Editing an antibody Fv against a DUF982 protein

The target is a DUF982 domain-containing protein from Ancylobacter, and the sequence used here may be just one domain of it.

Target sequence: MSESFWDACFDRPLPTREGRNLRTLRDAYEFIRERCAYPGHPLAAATLGALRLAAQSGGSPDAKRAQERAARLMRINRWGRN

The binder is an antibody Fv, made of heavy and light variable domains, and it starts as: VH: EVQLVESGGGLVQPGKSLKLSCEASGFTFSRYSMHWVRQAPGRGLESVAYIHRDGSVKKYADAVKGRFTVSRDNAKNLLFLQMNILKSEDTAMYYCARDRGTGLYWGQGTMVTVSS VL: DIQMTQSPSSLPASLGDRVTINCQASQDIYNRVNWYQQKPGKAPKLLIYYADNLADGVPSRFSGSGSGRDSSFTISSLESEDIGSYYCQQDFTAFVTFGPGTKLEIK

This is the structural model for those sequences.
Amino acid sequence: MSESFWDACFDRPLPTREGRNLRTLRDAYEFIRERCAYPGHPLAAATLGALRLAAQSGGSPDAKRAQERAARLMRINRWGRN
Amino acid sequence: EVQLVESGGGLVQPGKSLKLSCEASGFTFSRYSMHWVRQAPGRGLESVAYIHRDGSVKKYADAVKGRFTVSRDNAKNLLFLQMNILKSEDTAMYYCARDRGTGLYWGQGTMVTVSS
Amino acid sequence: DIQMTQSPSSLPASLGDRVTINCQASQDIYNRVNWYQQKPGKAPKLLIYYADNLADGVPSRFSGSGSGRDSSFTISSLESEDIGSYYCQQDFTAFVTFGPGTKLEIK
């Protein structure tokens, strides 16, 4: 298992309902896994996949796509502060 | 070289307490969420506890909720498992494991035996 | 918690055999399954992650697949060093869970 670009930052932090900010790919990845206690959603699985792909590639377009998916997932599940 | 070294196991009577430690080296400990996983003799693997890399989220197996507490000291590269009100069914090898998001990297374990 | 089941529980096989172990989750875990080998007296070792990715240094005779609730692990040609126990593990949630294990023995 290689170290990757997990600490790459989003262009804007994703604020959570609890007041934490998800700043990196790793932050979002762990946050989503910590909250997926109930039935797997295709969007949750797709978002985790996008975050891992971005962490492997280190590319800005991949990170931005992953950020957009994470933000949408957070809105749908009401995990975010807006 | 990535190393996880568990310690603090031993023989303890039911109802007593024991605190396990795991010392991490060879990687930036504070970047990784961590797990405790146990294995009773001759049995399978059972997750016991999860702790977020900054300690802000903790999760436990139902069998240990209210009795076990996971914690970490990122300045000292230490992961802990405080085990209270120990029962004979807690007898197991206890492994510290690093969560890389793509599977676990395991320590070698420390044995806990709960017997009267 | 996501419950994992695994079959068979014990698997006697001959050298050179193709060996398959199956795993099932209590809910959809997509491709979020890992496989570990545990040799007697040793800590588990990661073999496969995300259903079908080989971990570094793992021989190509090991492979995996999985989607939805179902996953499988295959050794294409069993070698004597493959003796041990094999565990599937879901990593869809942060509180990971394991299958009960399959003990692989050379008959």

The structures described here are computed rather than measured, as is every judgement of whether an edit strengthens, weakens or maintains binding. Numbering runs sequentially along each chain and follows no antibody scheme. Binder residues carry H: for heavy or L: for light, and residues without a prefix belong to the target.

The site is mostly helical. One helix displays Tyr29 among the charged residues Arg26, Asp27, Glu30, Arg33 and Glu34. A loop including Cys36 and Gly40 leads to another helix, which bears Ala44, Ala45, Leu48 and Arg52. Met1, Trp6 and Asp7 contribute from the N-terminal region, and Arg20 from a strand.

Round 1 puts phenylalanine in place of L:Arg32, in CDR-L1. The arginine hydrogen-bonds to Tyr29 and rests against Leu48, with its positive charge close to that of Arg33. The edit is predicted to enhance affinity, and this design becomes the running best. The new ring lies against Ala45, Leu48 and Arg52, while the heavy chain gives up some contact with Arg26 and Tyr29. A nonpolar ring probably suits the alanine and leucine better, and it also removes a likely repulsion from Arg33.

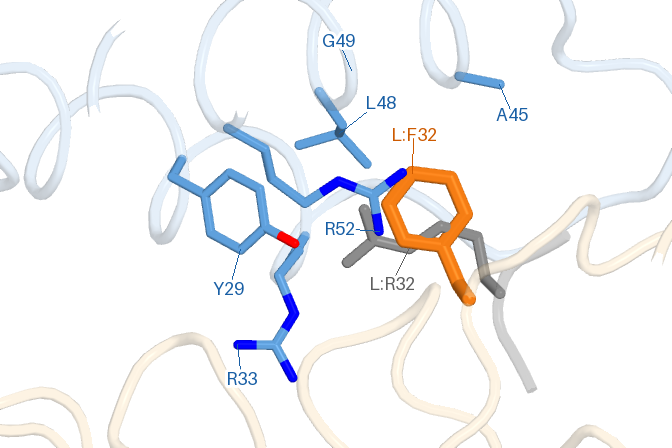
Phenylalanine (orange) in place of L:Arg32 (gray), with target residues including Tyr29, Arg33, Ala45, Leu48 and Arg52 in blue. Each close-up shows one of several predicted models, with close polar atoms joined by dashes; the text counts only contacts that most of the models share.

Round 2 puts alanine in place of H:Gly101, in CDR-H3, where the glycine only grazes Trp6 and Tyr29. The change is predicted to help binding and is carried forward. The alanine settles against both aromatic residues, and elsewhere L:Asp91 gains a salt bridge to Arg33. The added methyl group seems to fill space that glycine leaves empty, and it may also make the loop less flexible.

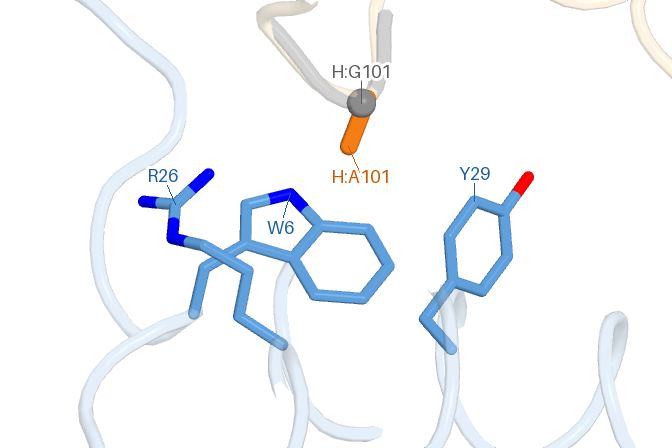
Alanine in place of H:Gly101, with the target's Trp6, Arg26 and Tyr29.

Round 3 tries serine in place of H:His52, in CDR-H2. The histidine sits against Glu30 and Glu34 and hydrogen-bonds to the latter. Under this variant, interaction with the target is expected to be about the same, so the running best stays. Serine makes only faint contact with Glu34, while H:Thr102 and L:Tyr49 gain contact with Met1. Either those gains offset the loss, or the histidine contributes less than its contacts suggest.

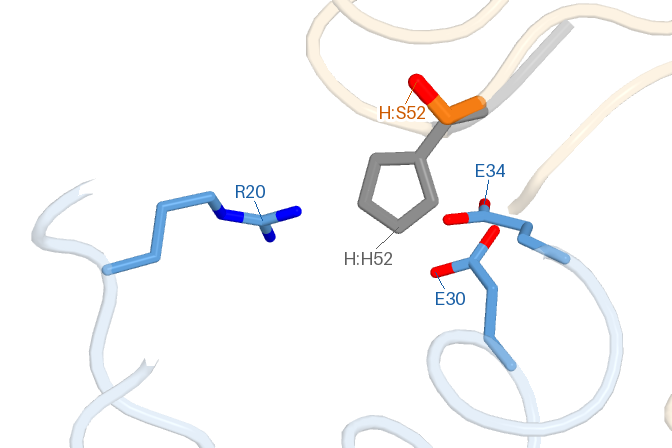
Serine in place of H:His52, with the target's Arg20, Glu30 and Glu34.

Round 4 puts glutamate in place of H:Asp54, a CDR-H2 residue that forms a salt bridge with Arg20. For binding to the target, the edit is computed to be detrimental, and it is dropped. The glutamate finds no stable partner, and the hydrogen bonds from H:Ser56 to Arg20 and from H:His52 to Glu34 also disappear. Since the charge is unchanged, geometry is the likely cause: an extra methylene can carry a carboxylate out of pairing position.

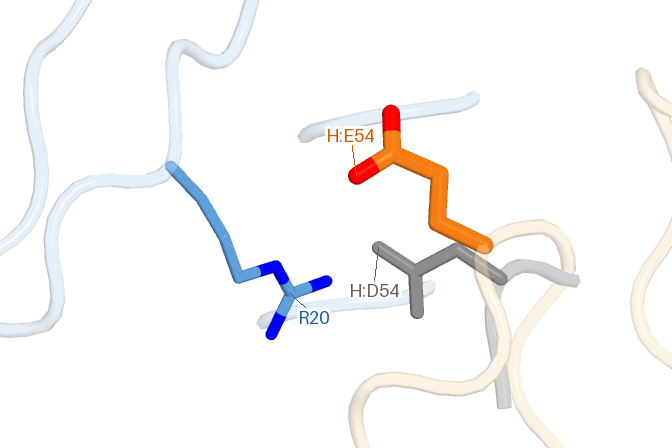
Glutamate in place of H:Asp54, with the target's Arg20.

Round 5 tries valine in place of H:Arg100, in CDR-H3. This arginine pairs with Glu3 in the starting design, but in the running best it merely brushes Met1 and Arg26. The prediction marks the edit as affinity-neutral, and it is not kept. Valine retains just a light touch on Arg26, which suggests that the long, charged side chain has little to contribute at this stage.

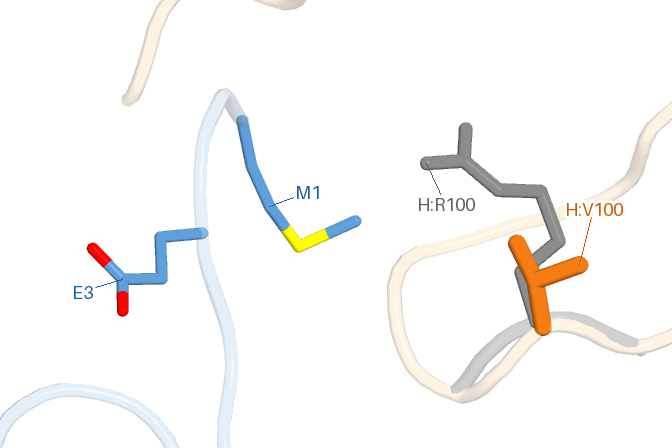
Valine in place of H:Arg100, with the target's Met1 and Glu3.

Round 6 puts asparagine in place of L:Ala94, in CDR-L3. The alanine nestles against Arg33 and Glu34, and its backbone hydrogen-bonds to the backbone of Arg33. The change is predicted to hurt binding severely and is discarded. The variant cannot be placed on the target with confidence, so there are no new contacts to interpret. One plausible reading is that backbones this close together leave no room for a larger, polar side chain.

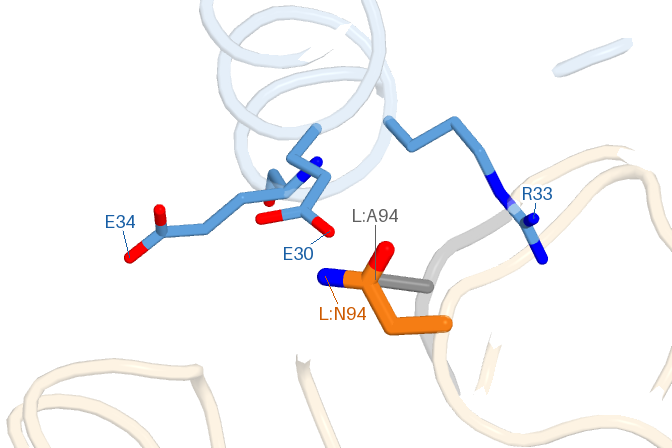
Asparagine in place of L:Ala94, with the target's Glu30, Arg33 and Glu34.

Round 7 puts phenylalanine in place of H:Ala101, the CDR-H3 residue now touching Trp6 and Tyr29. Under this variant, interaction with the target is expected to be favoured, and it becomes the running best. The ring keeps both aromatic neighbours and reaches Arg26 and Glu30 as well. H:Arg53 also comes to rest against Glu30, though L:Asp91 loses its salt bridge to Arg33. The progression from glycine through alanine to phenylalanine suggests a roomy hollow that rewards nonpolar filling.

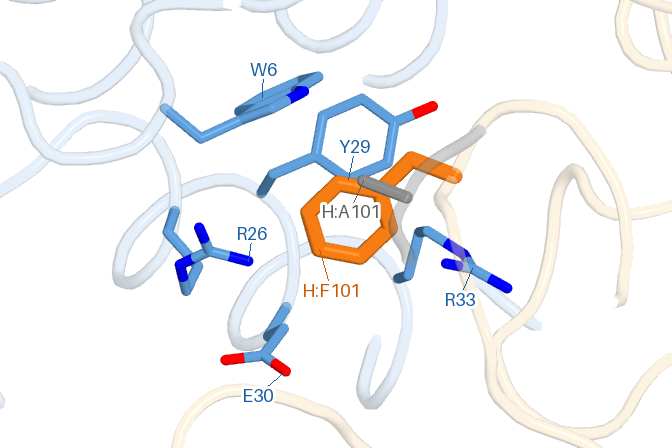
Phenylalanine in place of H:Ala101, with the target's Trp6, Arg26, Tyr29, Glu30 and Arg33.

Round 8 tries lysine in place of H:Arg53, in CDR-H2. The arginine lies along Arg26 and Glu30 and forms salt bridges with Asp27 and Glu30. For modelled binding the edit is neutral, so arginine stays. Lysine reproduces these contacts. Elsewhere H:Arg31 gains packing with Asp7 and H:Ser33 a backbone hydrogen bond with Glu30, while L:Thr93 loses one with Arg33. A long, positively charged side chain appears to be what counts here, and either residue supplies it.

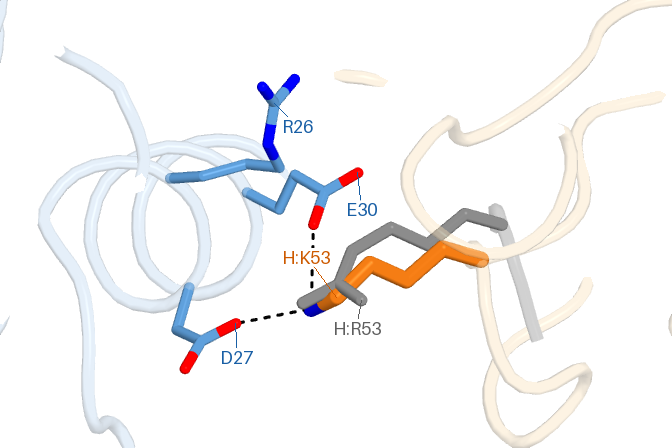
Lysine in place of H:Arg53, with the target's Arg26, Asp27 and Glu30.

Round 9 again puts serine in place of H:His52, now with H:Phe101 present. The histidine still contacts Glu30 and Glu34 and hydrogen-bonds to Glu34. The edit is predicted to be affinity-enhancing and joins the running best. Serine hardly reaches either glutamate, but its neighbour H:Arg53 gains a backbone hydrogen bond with Glu30, and H:Arg31 settles against Arg26. On the other hand, H:Arg53 now lies near the like charge of Arg26, and L:Thr93 loses its backbone hydrogen bond with Arg33.

The only sequence difference from round 3 is at position H:101. With phenylalanine also touching Glu30, a smaller residue at H:52 may let CDR-H2 fit the helix better. An edit that is neutral in one background can thus matter in another.

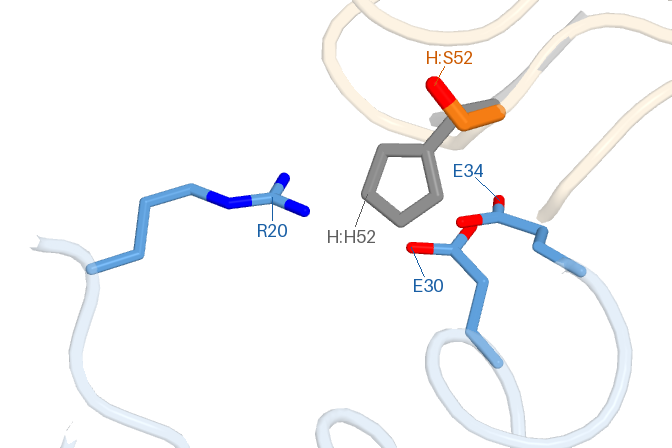
Serine in place of H:His52, shown beside the target's Arg20, Glu30 and Glu34.

Round 10 puts glutamine in place of H:Asp99, the CDR-H3 residue that forms a salt bridge with Arg33. The change is computed to hurt binding, and aspartate stays. Glutamine only skims Arg33. L:Asp91 and L:Thr93 pick up interactions with that arginine, but the heavy chain loses contacts with Arg26 and Glu30. The light chain's gains apparently cannot replace a well-placed negative charge.

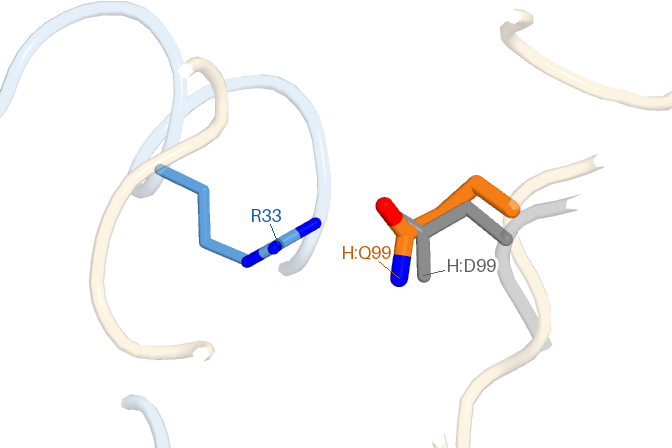
Glutamine in place of H:Asp99, with the target's Arg33.

Round 11 tries arginine in place of H:Tyr50, in CDR-H2. The tyrosine leans on Glu34 and hydrogen-bonds to it. Under this variant, interaction with the target is predicted to be disfavoured, and the edit is set aside. Arginine stays against Glu34 and forms salt bridges with both Glu30 and Glu34. However, H:Arg53 loses its salt bridge and backbone hydrogen bond with Glu30, and H:Lys59 its hydrogen bond to the Glu34 backbone. The new charge probably competes with neighbours that already engage these acids.

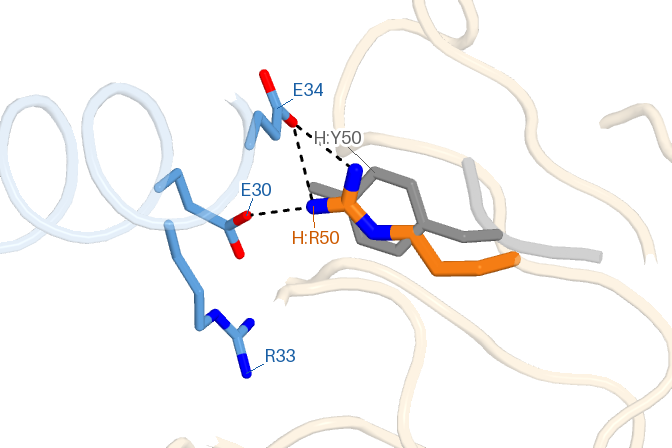
Arginine in place of H:Tyr50, with the target's Glu30, Arg33 and Glu34.

Round 12 puts asparagine in place of H:Tyr50, the same partner of Glu34. For binding to the target, this edit is predicted to be detrimental, so tyrosine remains. Asparagine makes no lasting contact with the target, H:Ser33 loses its hydrogen bond to Glu30, and L:Tyr30 its packing against Gly40. Asparagine is presumably too short. Taken with round 11, this suggests that tyrosine suits the position by reaching Glu34 without adding charge.

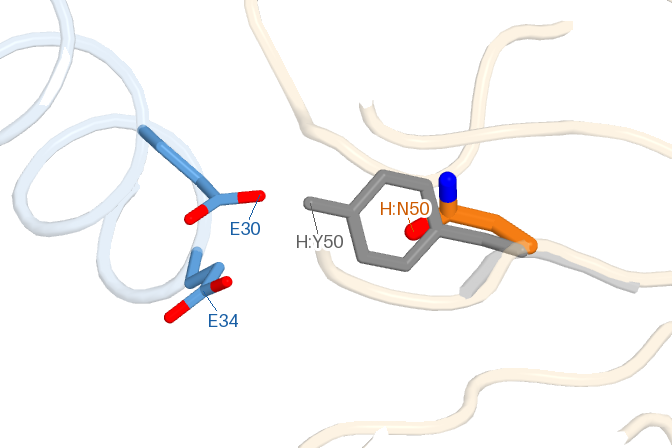
Asparagine in place of H:Tyr50, with the target's Glu30 and Glu34.

Round 13 tries valine in place of L:Thr93, a CDR-L3 residue in slight contact with Arg33 and Cys36. The computed verdict is affinity-neutral, and the running best is unchanged. Valine touches the same residues just as lightly, while H:Arg100 regains a salt bridge to Glu3. Valine and threonine are similar in shape, so the hydroxyl seems dispensable.

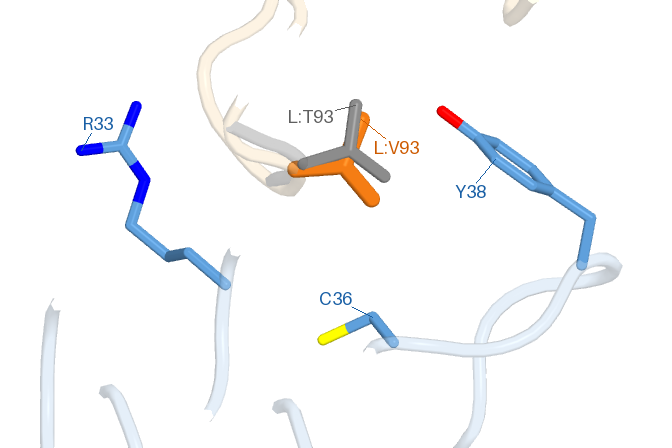
Valine in place of L:Thr93, with the target's Arg33, Cys36 and Tyr38.

Round 14 puts tryptophan in place of L:Asp91, in CDR-L3. In the running best, this aspartate has a salt bridge with Arg52 and a backbone hydrogen bond with Arg33. The change is expected to hurt binding greatly and is rejected. Tryptophan keeps the backbone bond and presses against Tyr29, but the salt bridge is gone. Despite some gains elsewhere, L:Phe32 loses its contact with Arg52, and the heavy chain loses contacts with Arg26 and Glu30. Removing an acid between two target arginines and adding a bulky ring probably both play a part, though this edit cannot separate them.

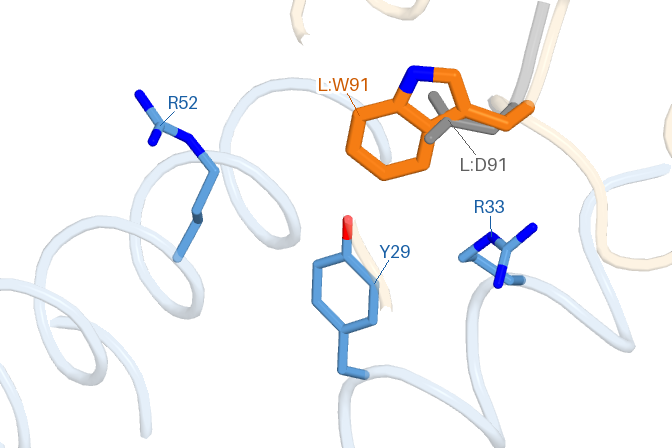
Tryptophan in place of L:Asp91, with the target's Tyr29, Arg33 and Arg52.

Round 15 tries arginine in place of L:Asn31, a CDR-L1 residue that just reaches Arg52. For predicted binding the edit is neutral, and it is not adopted. The arginine has no consistent contact with the target. H:Phe101 gains a backbone hydrogen bond with Arg52, while L:Phe32 loses its packing there. The new side chain likely points into solvent, where its charge matters little.

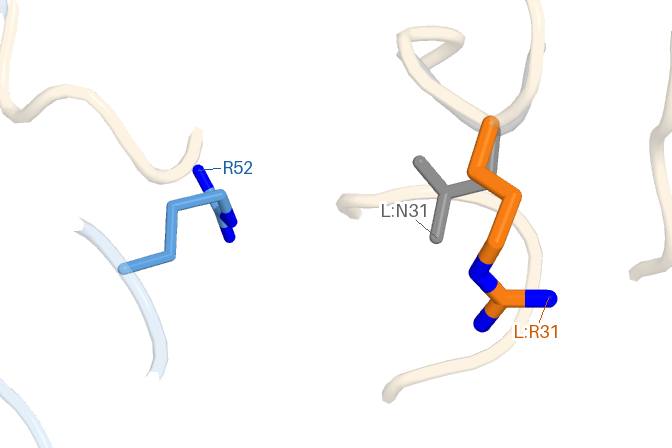
Arginine in place of L:Asn31, with the target's Arg52.

The best design overall is the one from round 9: VH: EVQLVESGGGLVQPGKSLKLSCEASGFTFSRYSMHWVRQAPGRGLESVAYISRDGSVKKYADAVKGRFTVSRDNAKNLLFLQMNILKSEDTAMYYCARDRFTGLYWGQGTMVTVSS VL: DIQMTQSPSSLPASLGDRVTINCQASQDIYNFVNWYQQKPGKAPKLLIYYADNLADGVPSRFSGSGSGRDSSFTISSLESEDIGSYYCQQDFTAFVTFGPGTKLEIK

It carries phenylalanine in place of L:Arg32, phenylalanine in place of H:Gly101 and serine in place of H:His52. It is predicted to bind far better than the starting design, and its interface is modelled with confidence.

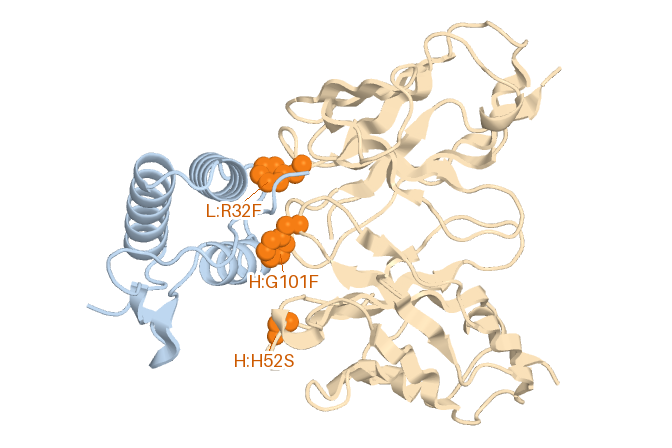
The whole final complex, with the target pale blue, the binder pale orange and the side chains that differ from the start as orange spheres.

Against this target, the predictions favour aromatic rings at H:101, facing Trp6 and Tyr29, and at L:32, facing Ala45, Leu48 and Arg52. Around these they favour well-placed charges: aspartates at H:99 for Arg33 and L:91 for Arg52, aspartate over glutamate at H:54 near Arg20, and arginine or lysine at H:53 for Asp27 and Glu30. Near Glu34 they prefer tyrosine at H:50, alanine at L:94 and, once H:Phe101 is present, serine at H:52. The lightly engaged positions H:100, L:31 and L:93 tolerate the edits tried but gain nothing from them. The predictions argue against adding a competing positive charge or a short side chain at H:50, against neutralising H:Asp99, and most strongly against a larger polar residue at L:94 or a bulky ring in place of L:Asp91.